Mutating a minibinder against a tick Ixo r 2 protein

The target was mite group 2 allergen-like Ixo r 2 isoform X1, from Rhipicephalinae.

Target sequence: MIVGAAHFFEMCSTMTSFLILSGAFVMTTAQRKIRFENCTEGGESIQSFVVTPCSSDPCVVPIGSGINISFELISSMQHFVPGIADQDSVNLRLDPRVQLLTIELPIPGVERDACKLTNTACPVSEGQLVRGTVPVHVYSFLPPMTVVTIWRVYGDKGLMACGTTNVTISRI

Starting minibinder sequence: MASKEETEKKGEEVLKMVKEFLKEAEERGIKVDEDALEFFLVILFSILDMANPELAEKIYEKYKEKLEKKFEEFKKKQ

Modelled complex:
């Protein structure tokens, strides 16, 4: 435990000032896996959401800022029709929305071609783990509030994934 | 009289907010389409309605055509 620390300790003596700076560094790169729920119609396809920057759950995001939402999902057929063979999905469509009371509103300015957002090349096979990152802009006219966001992904056979998570909008 | 003045003052603030929203979208390279119009108007007027439903209705009826025109002009520009 301490043998490697002895060598590192010499560096840490000079890095006392660095620890002060690293406190600021941690604040600028914070990311967080957040609580979410899979929608019933989407099954259990979504495995995780990670938001950057984010230091709380729900994430508090200031107006005028940009955030990245990194997702993991398992490609699955949610509207399976018996007797139809599984096929790869060449197209993945992202449909991000905010829910206000009973109304769902599309989030403007979000890339809707999920194949462009993923490290996984399309086409995607049934059961394949898909990872991607979605940049989202937080518009300045929005009031401070906690909103429910709804994330749907459609493959060639229909709904592949659906999840919800909360985000708190702040002025600062 | 104060009610009419309040409606006109708040309506002009709404027109300014449309301009600022469109500028922000442009600065981010965001294409303004029918989804952007729906997003902005529904959220804004929901907030106004919660604060003062009568005022929100008056502003919507008086300014809806100007708001839609401003969005259409911007959409043609991009």
């Amino acid at each position: 435990m301490i043998v490697g620390a002895a060598h590192f300790f010499e560096m840490c003596s000079t890095m006392t000032s660095f620890l002060i700076l690293s406190g600021a560094f941690v604040m600028t790169t914070a990311q967080r896996k957040i609580r979410f729920e899979n929608c019933t119609e989407g099954g259990e396809s979504i495995q995780s959401f990670v938001v950057t920057p984010c230091s709380s759950d729900p994430c508090v995001v200031p107006i005028g800022s940009g955030i990245n939402i990194s997702f993991e999902l398992i490609s699955s057929m949610q509207h399976f029709v018996p007797g139809i063979a599984d096929q790869d999905s060449v197209n993945l469509r992202l449909d991000p929305r905010v829910q206000l009371l009973t109304i769902e509103l599309p989030i403007p300015g979000v890339e809707r071609d999920a194949c462009k957002l993923t490290n996984t090349a399309c086409p995607v096979s049934e059961g394949q783990l898909v990872r991607g990152t979605v940049p989202v802009h937080v518009y300045s006219f929005l009031p401070p509030m906690t909103v429910v966001t709804i994330w749907r992904v459609y493959g060639d056979k229909g709904l592949m994934a659906c999840g919800t998570t909360n985000v708190t909008i702040s002025r600062i | 009289m104060a009610s009419k003045e309040e409606t006109e003052k708040k309506g002009e603030e709404v027109l300014k907010m449309v301009k600022e929203f469109l500028k922000e979208a442009e600065e981010r390279g965001i294409k303004v389409d029918e989804d952007a119009l729906e997003f902005f108007l529904v959220i804004l007027f929901s907030i106004l309605d919660m604060a003062n439903p009568e005022l929100a209705e008056k502003i919507y009826e008086k300014y809806k055509e100007k708001l839609e025109k401003k969005f259409e002009e911007f959409k043609k520009k991009q």

All structures and outcomes described here came from computational prediction, not from experiment.

The starting design served as the first template, meaning the best design so far. The first variant was Asp35→Tyr/Ile47→Val, both in the binder's second helix. Asp35 had touched the target's Pro106 and formed a salt bridge with its Arg112, while Ile47 had rested against target Pro143. The pair was predicted to make binding far weaker and was dropped. No reliable pose emerged. Tyrosine lacks the charge for a salt bridge and valine has less reach than isoleucine, so either could have been responsible.

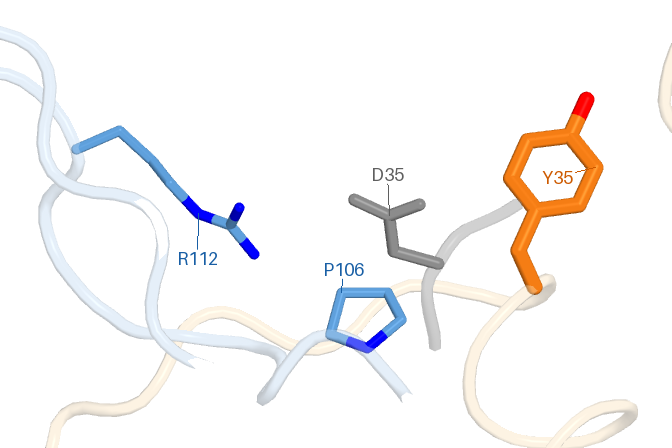
Asp35→Tyr overlaid on the template's pose near target Pro106 and Arg112, with the old side chain gray, the new one orange and target residues blue. These views use one predicted model apiece and draw its polar contacts as dashes; the text goes by what most predictions agree on, which may be fewer bonds.

Val42→Leu lengthened a second-helix side chain that had lain against target Leu105. This variant's predicted binding fell far below the template's, and it was discarded. Its placement on the target was uncertain, leaving no contacts to interpret, though the site may have had little room for a longer residue.

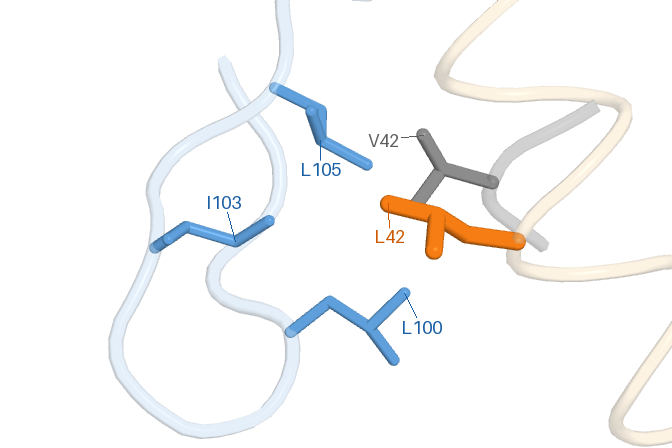
Val42→Leu with target Leu100, Ile103 and Leu105.

Arg28→Leu/Ser46→Thr changed both the first and second helices. Arg28 had leaned on target His137 and hydrogen-bonded to the backbone of target Gly64, whereas Ser46 had no steady partner. Carrying these mutations, the modelled complex appeared more stable, and the variant became the template. Leu28 gave up the hydrogen bond but stayed against His137, and Thr46 reached the target's Leu100 and Leu101. Threonine's extra methyl group plausibly suited those leucines, although neither mutation was tried alone.

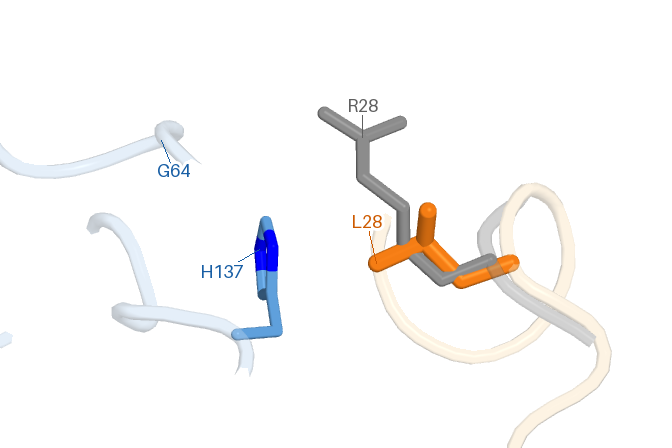
Arg28→Leu with target Gly64 and His137.

Ile43→Val/Ile47→Tyr came next. The binder's Ile43 had nestled among target Leu100, Leu105, Phe141 and Leu142, with Ile47 a helical turn away beside Pro143. The prediction was a far worse binder, which was not kept. Tyr47 touched Leu142 and Pro143 and formed hydrogen bonds to target Arg171 and the backbone of Phe141 and Leu142. However, the pose shifted, Val43 lost Leu100 and Leu105, and binder Asp35 parted from Pro106 and Arg112. The new hydrogen bonds apparently could not offset those losses.

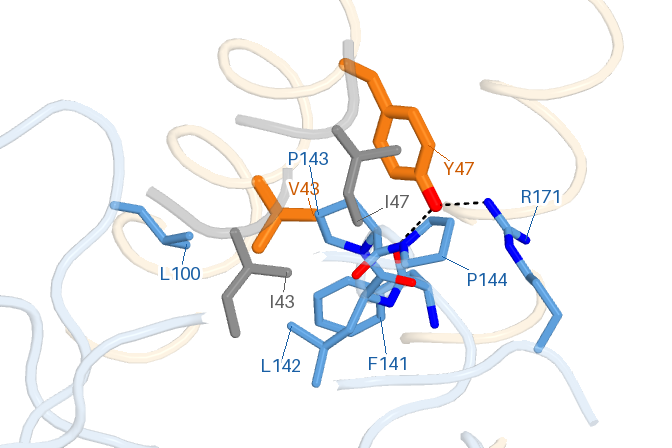
Ile43→Val/Ile47→Tyr, with the old binder overlaid on the new pose, near target Leu100, Phe141, Leu142, Pro143 and Arg171.

Ile43→Val was then tried alone, removing one carbon from the side chain within that same hydrophobic cluster. It was predicted to weaken binding greatly, so Ile43 stayed. Valine retained Leu100, Phe141 and Leu142 but fell short of Leu105, and binder Phe39 lost touch with target Ile107 and Tyr139. In this template, the shorter residue seemed to loosen the surrounding fit.

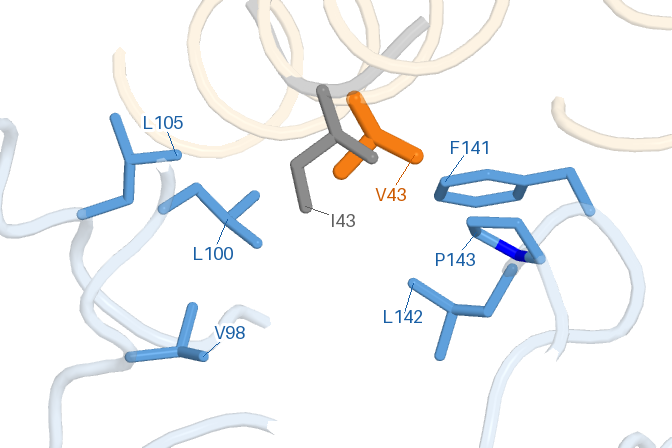
Ile43→Val with target Leu100, Leu105, Phe141 and Leu142.

Phe21→Pro replaced a first-helix ring that had sat against the target's Tyr139 and Phe141. In the model, this variant's binding greatly underperformed the template's, and it was set aside. Pro21 reached only Phe141. Binder Ala25 and Phe40 picked up Tyr139 and binder Leu44 met Phe141, but Ile30 and Phe39 both lost Tyr139, and Phe39 also lost Ile107. Proline removed an aromatic surface and tends to distort helices, either of which could explain the result.

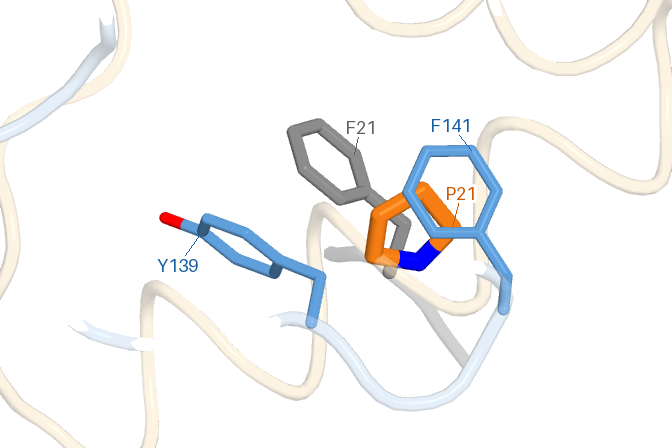
Phe21→Pro with target Tyr139 and Phe141.

Phe21→Met/Glu24→Thr exchanged that ring again, together with a nearby glutamate. Glu24 had lain along target His137, Tyr139 and Ser140, hydrogen-bonding to His137 and to both the side chain and backbone of Ser140. With this pair, the computed complex looked far less stable, and the template stood. Met21 and Thr24 each touched only Phe141, and Glu24's hydrogen bonds were gone. Small gains by binder Leu28 and Thr46 came with losses along the second helix, including Asp35's salt bridge. Threonine was probably too short to replace glutamate, and methionine, like proline, failed to reach Tyr139.

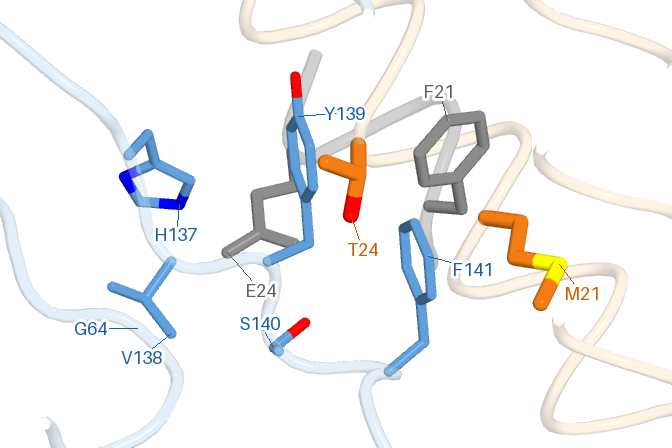
Phe21→Met/Glu24→Thr with target His137, Tyr139, Ser140 and Phe141.

Ile59→Leu altered a residue in the binder's third helix that had no steady contact with the target. The model returned a much worse binder, and the mutation was rejected. Leu59 made no steady contact either, but binder Ile43 lost target Leu100. The contacts hardly explained so large an effect; packing within the binder may have changed.

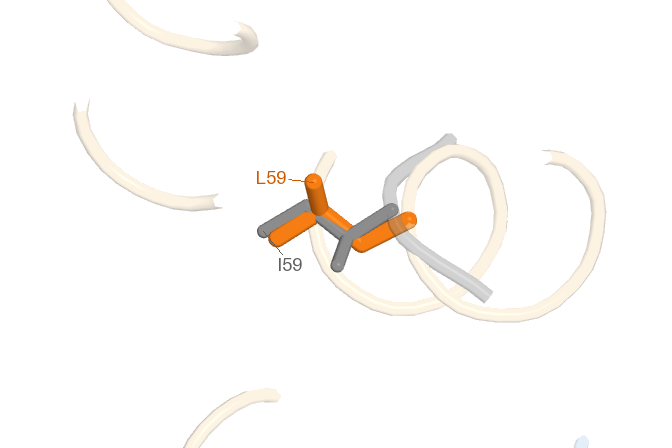
Ile59→Leu, with the old binder overlaid on the new pose and no target residue near enough to show.

Val42→Ile/Ile47→Val added a carbon to the binder residue facing target Leu105 and took one from the residue facing Pro143. Together they made predicted binding far weaker and were not retained. Both new residues kept those partners, yet binder Asp35 lost its salt bridge to Arg112 and Phe39 lost Tyr139. Even conservative swaps, it seemed, could alter how the whole helix sat.

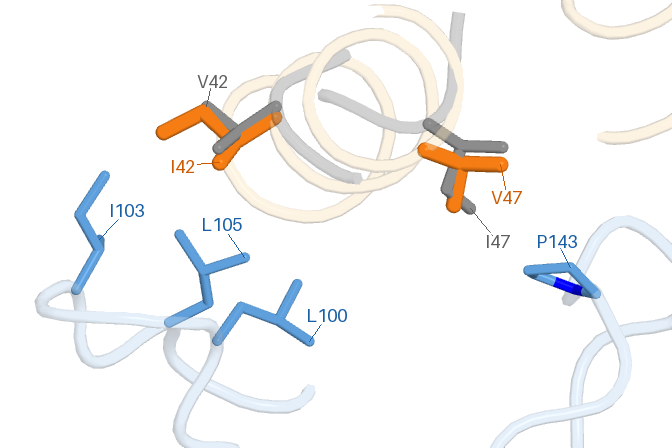
Val42→Ile/Ile47→Val with target Leu100, Ile103, Leu105 and Pro143.

Glu20→Asp/Asp49→Gly changed positions in the first and second helices, neither in steady contact with the target. The variant's computed binding lagged far behind the template's, so it was abandoned. The model could not settle on a trustworthy pose. Aspartate favors helices less than glutamate does, and glycine is poorer still, so a less stable binder fold was one possible cause.

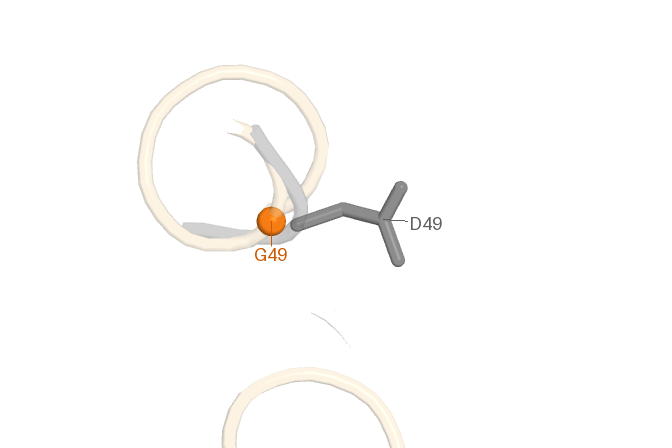
Asp49→Gly overlaid on the template's pose, with no target residue near enough to show.

Phe40→Met/Ile43→Leu involved second-helix residues that had both touched target Phe141, with Ile43 also meeting Leu100, Leu105 and Leu142. Bearing these mutations, the complex was predicted to be much less stable, and the template was unchanged. No dependable binding arrangement was found. Both replacements were hydrophobic, which suggested that shape also mattered, whether that of the flat ring at 40 or the branching at 43.

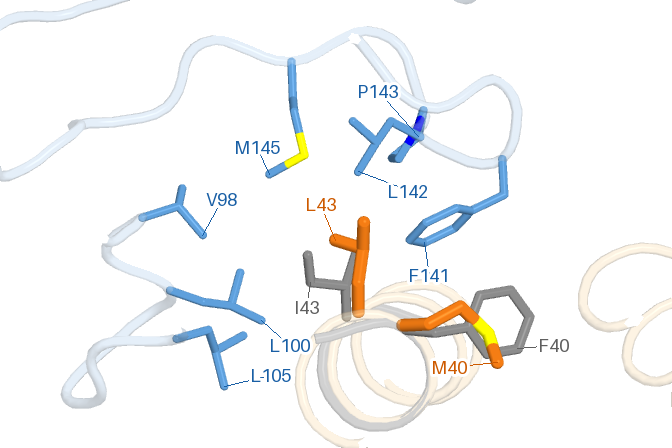
Phe40→Met/Ile43→Leu overlaid on the template's pose near target Leu100, Leu105, Phe141 and Leu142.

Thr46→Tyr put a large ring where the binder's threonine had met target Leu100 and Leu101. The result was a far worse predicted binder, and Thr46 remained. Tyrosine touched the same leucines, but binder Ile43 lost Leu100. The added bulk brought no new partner and may have crowded its neighbor away from the target.

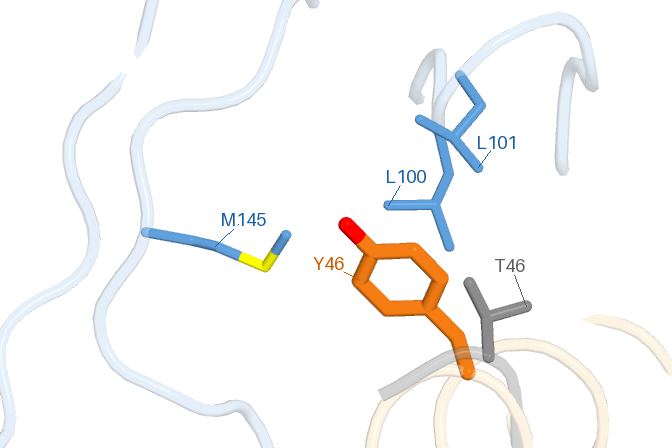
Thr46→Tyr with target Leu100, Leu101 and Met145.

Ile30→Tyr lay in the loop between the binder's first and second helices, where isoleucine had touched target Gly109 and Tyr139. It made modelled binding much weaker and was not carried forward. Tyr30 kept the same partners, so the contacts offered no explanation.

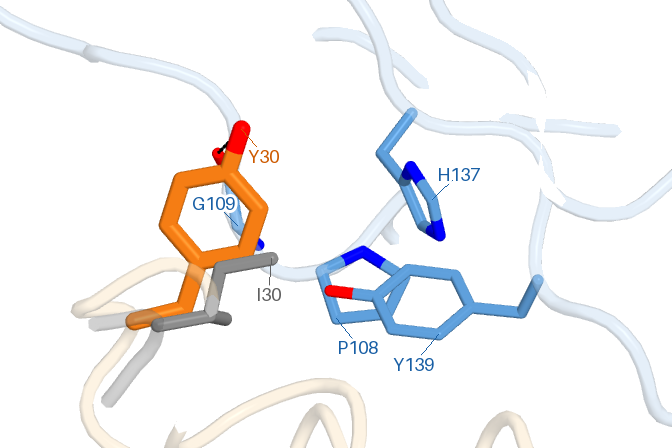
Ile30→Tyr with target Pro108, Gly109, His137 and Tyr139.

Glu24→Leu/Leu28→Phe changed the first-helix residues beside target His137, including the glutamate that had hydrogen-bonded to it and to Ser140. Predicted binding for this variant was far poorer than the template's, and it too was dropped. Its pose was too uncertain to read. Leucine's side chain cannot form hydrogen bonds, which fit the earlier result with Thr24, though the larger ring at 28 could also have contributed.

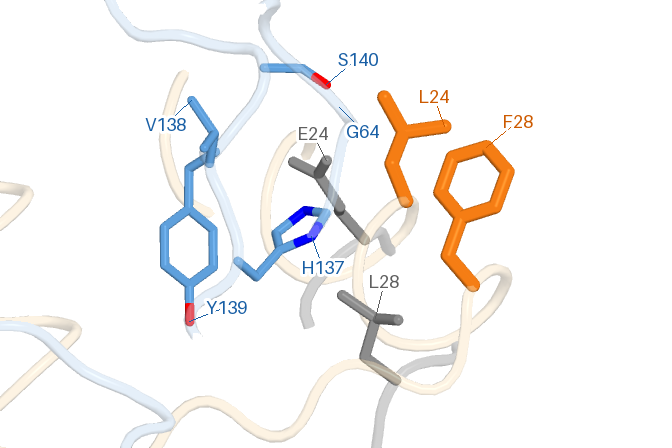
Glu24→Leu/Leu28→Phe overlaid on the template's pose near target Gly64, His137, Tyr139 and Ser140.

Ala36→Ile/Glu38→Tyr enlarged residues early in the second helix. Ala36 had faced target Pro108, and Glu38 had rested on target Leu105. With both mutations, the modelled complex appeared far less stable, and neither was adopted. No convincing pose was obtained. The binder may have approached this stretch of the target too closely to accommodate one or both larger side chains.

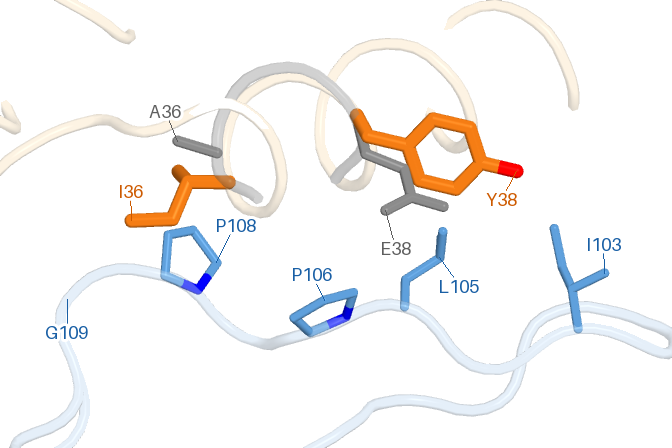
Ala36→Ile/Glu38→Tyr overlaid on the template's pose near target Leu105, Pro106 and Pro108.

Leu44→Thr placed a smaller, more polar residue at a second-helix position that had lacked a steady target contact. The prediction was a better binder, which became the new template. Thr44 only grazed target Phe141, while binder Ile47 gained a contact with target Met145. The benefit was probably indirect, perhaps because reduced bulk let this end of the helix settle against the target.

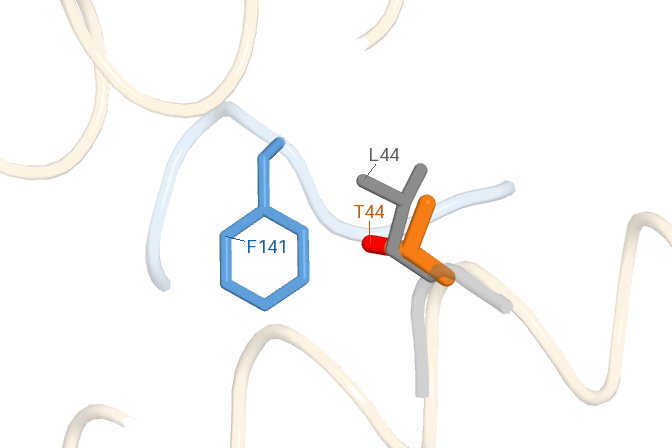
Leu44→Thr with target Phe141.

Ala25→Leu extended a first-helix residue that had no steady partner on the target. It made little difference to predicted binding, and the template kept alanine. Leu25 did reach target Tyr139, but binder Phe21, Ile30 and Phe39 already bordered that ring, so another contact may have had little to add.

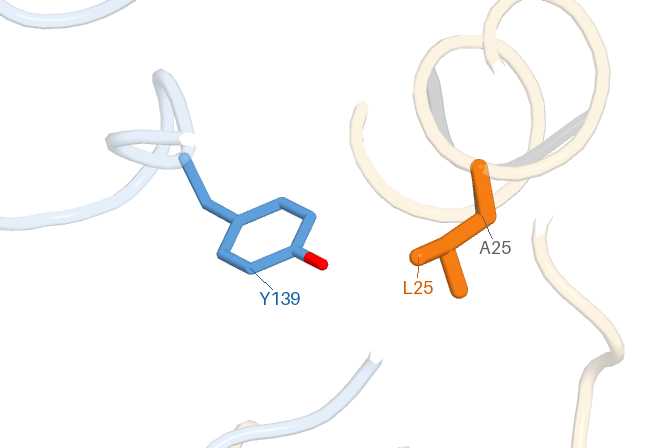
Ala25→Leu with target Tyr139.

Ala25→Leu/Ile43→Val combined that extension with shortening of the binder isoleucine lodged among target Leu100, Leu105, Phe141 and Leu142. This variant's predicted binding roughly paralleled the template's, so it was not adopted. Leu25 again met Tyr139, while Val43 retained only Leu100 and Phe141. Binder Phe39 lost Tyr139 but gained Leu105. Ile43→Val had been very costly earlier, so its effect appeared to depend on context. Leu25 may have compensated at Tyr139, or Thr44 may have eased the fit; the variants did not separate these possibilities.

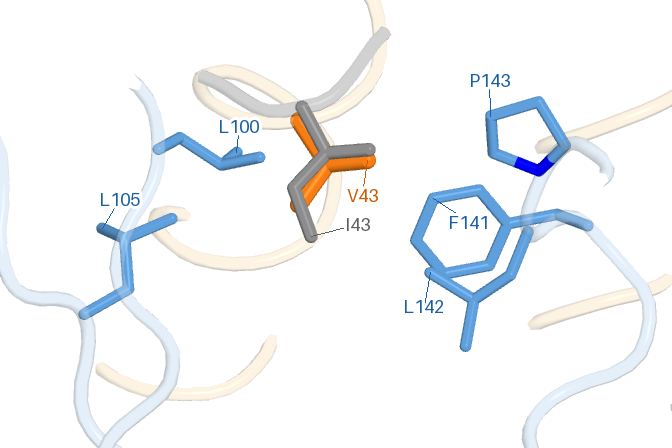
Ile43→Val with target Leu100, Leu105, Phe141, Leu142 and Pro143.

The best design overall carried Arg28→Leu/Leu44→Thr/Ser46→Thr. It was predicted to bind far better than the starting design, with a confidently modelled interface.

Final sequence: MASKEETEKKGEEVLKMVKEFLKEAEELGIKVDEDALEFFLVITFTILDMANPELAEKIYEKYKEKLEKKFEEFKKKQ

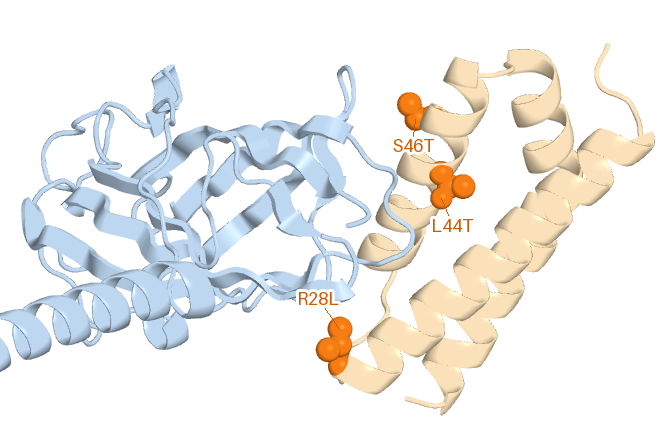
The final complex, with the target pale blue, the binder pale orange and the side chains that differed from the start shown as orange spheres.

Taken together, the predictions favored closely fitted hydrophobic side chains over the target's Leu100, Leu101, Leu105 to Pro108, Tyr139, Phe141 to Pro143, and Met145. The binder's second helix carried most of this interface, through aromatic Phe39 and Phe40, branched Val42, Ile43 and Ile47, and small Ala36, with Glu38 alongside Leu105. Threonine was preferred at 44 and, in combination with Leu28, at 46. From the first helix and the following loop, Phe21 and Ile30 flanked target Tyr139, Met17 joined Phe21 at Phe141, and Leu28 lay against His137. The models also favored keeping acidic residues at 24, for hydrogen bonds to target His137 and Ser140, and at 35, for the salt bridge to Arg112, although neither was mutated alone.

The predictions argued against larger side chains at binder positions 30, 42 and 46, proline at 21, and variants that gave up either acidic anchor. Valine at 43 was tolerated only alongside Leu25 and Thr44. Mutations away from the interface could be as costly as those within it, and a new contact was no guarantee of stronger predicted binding.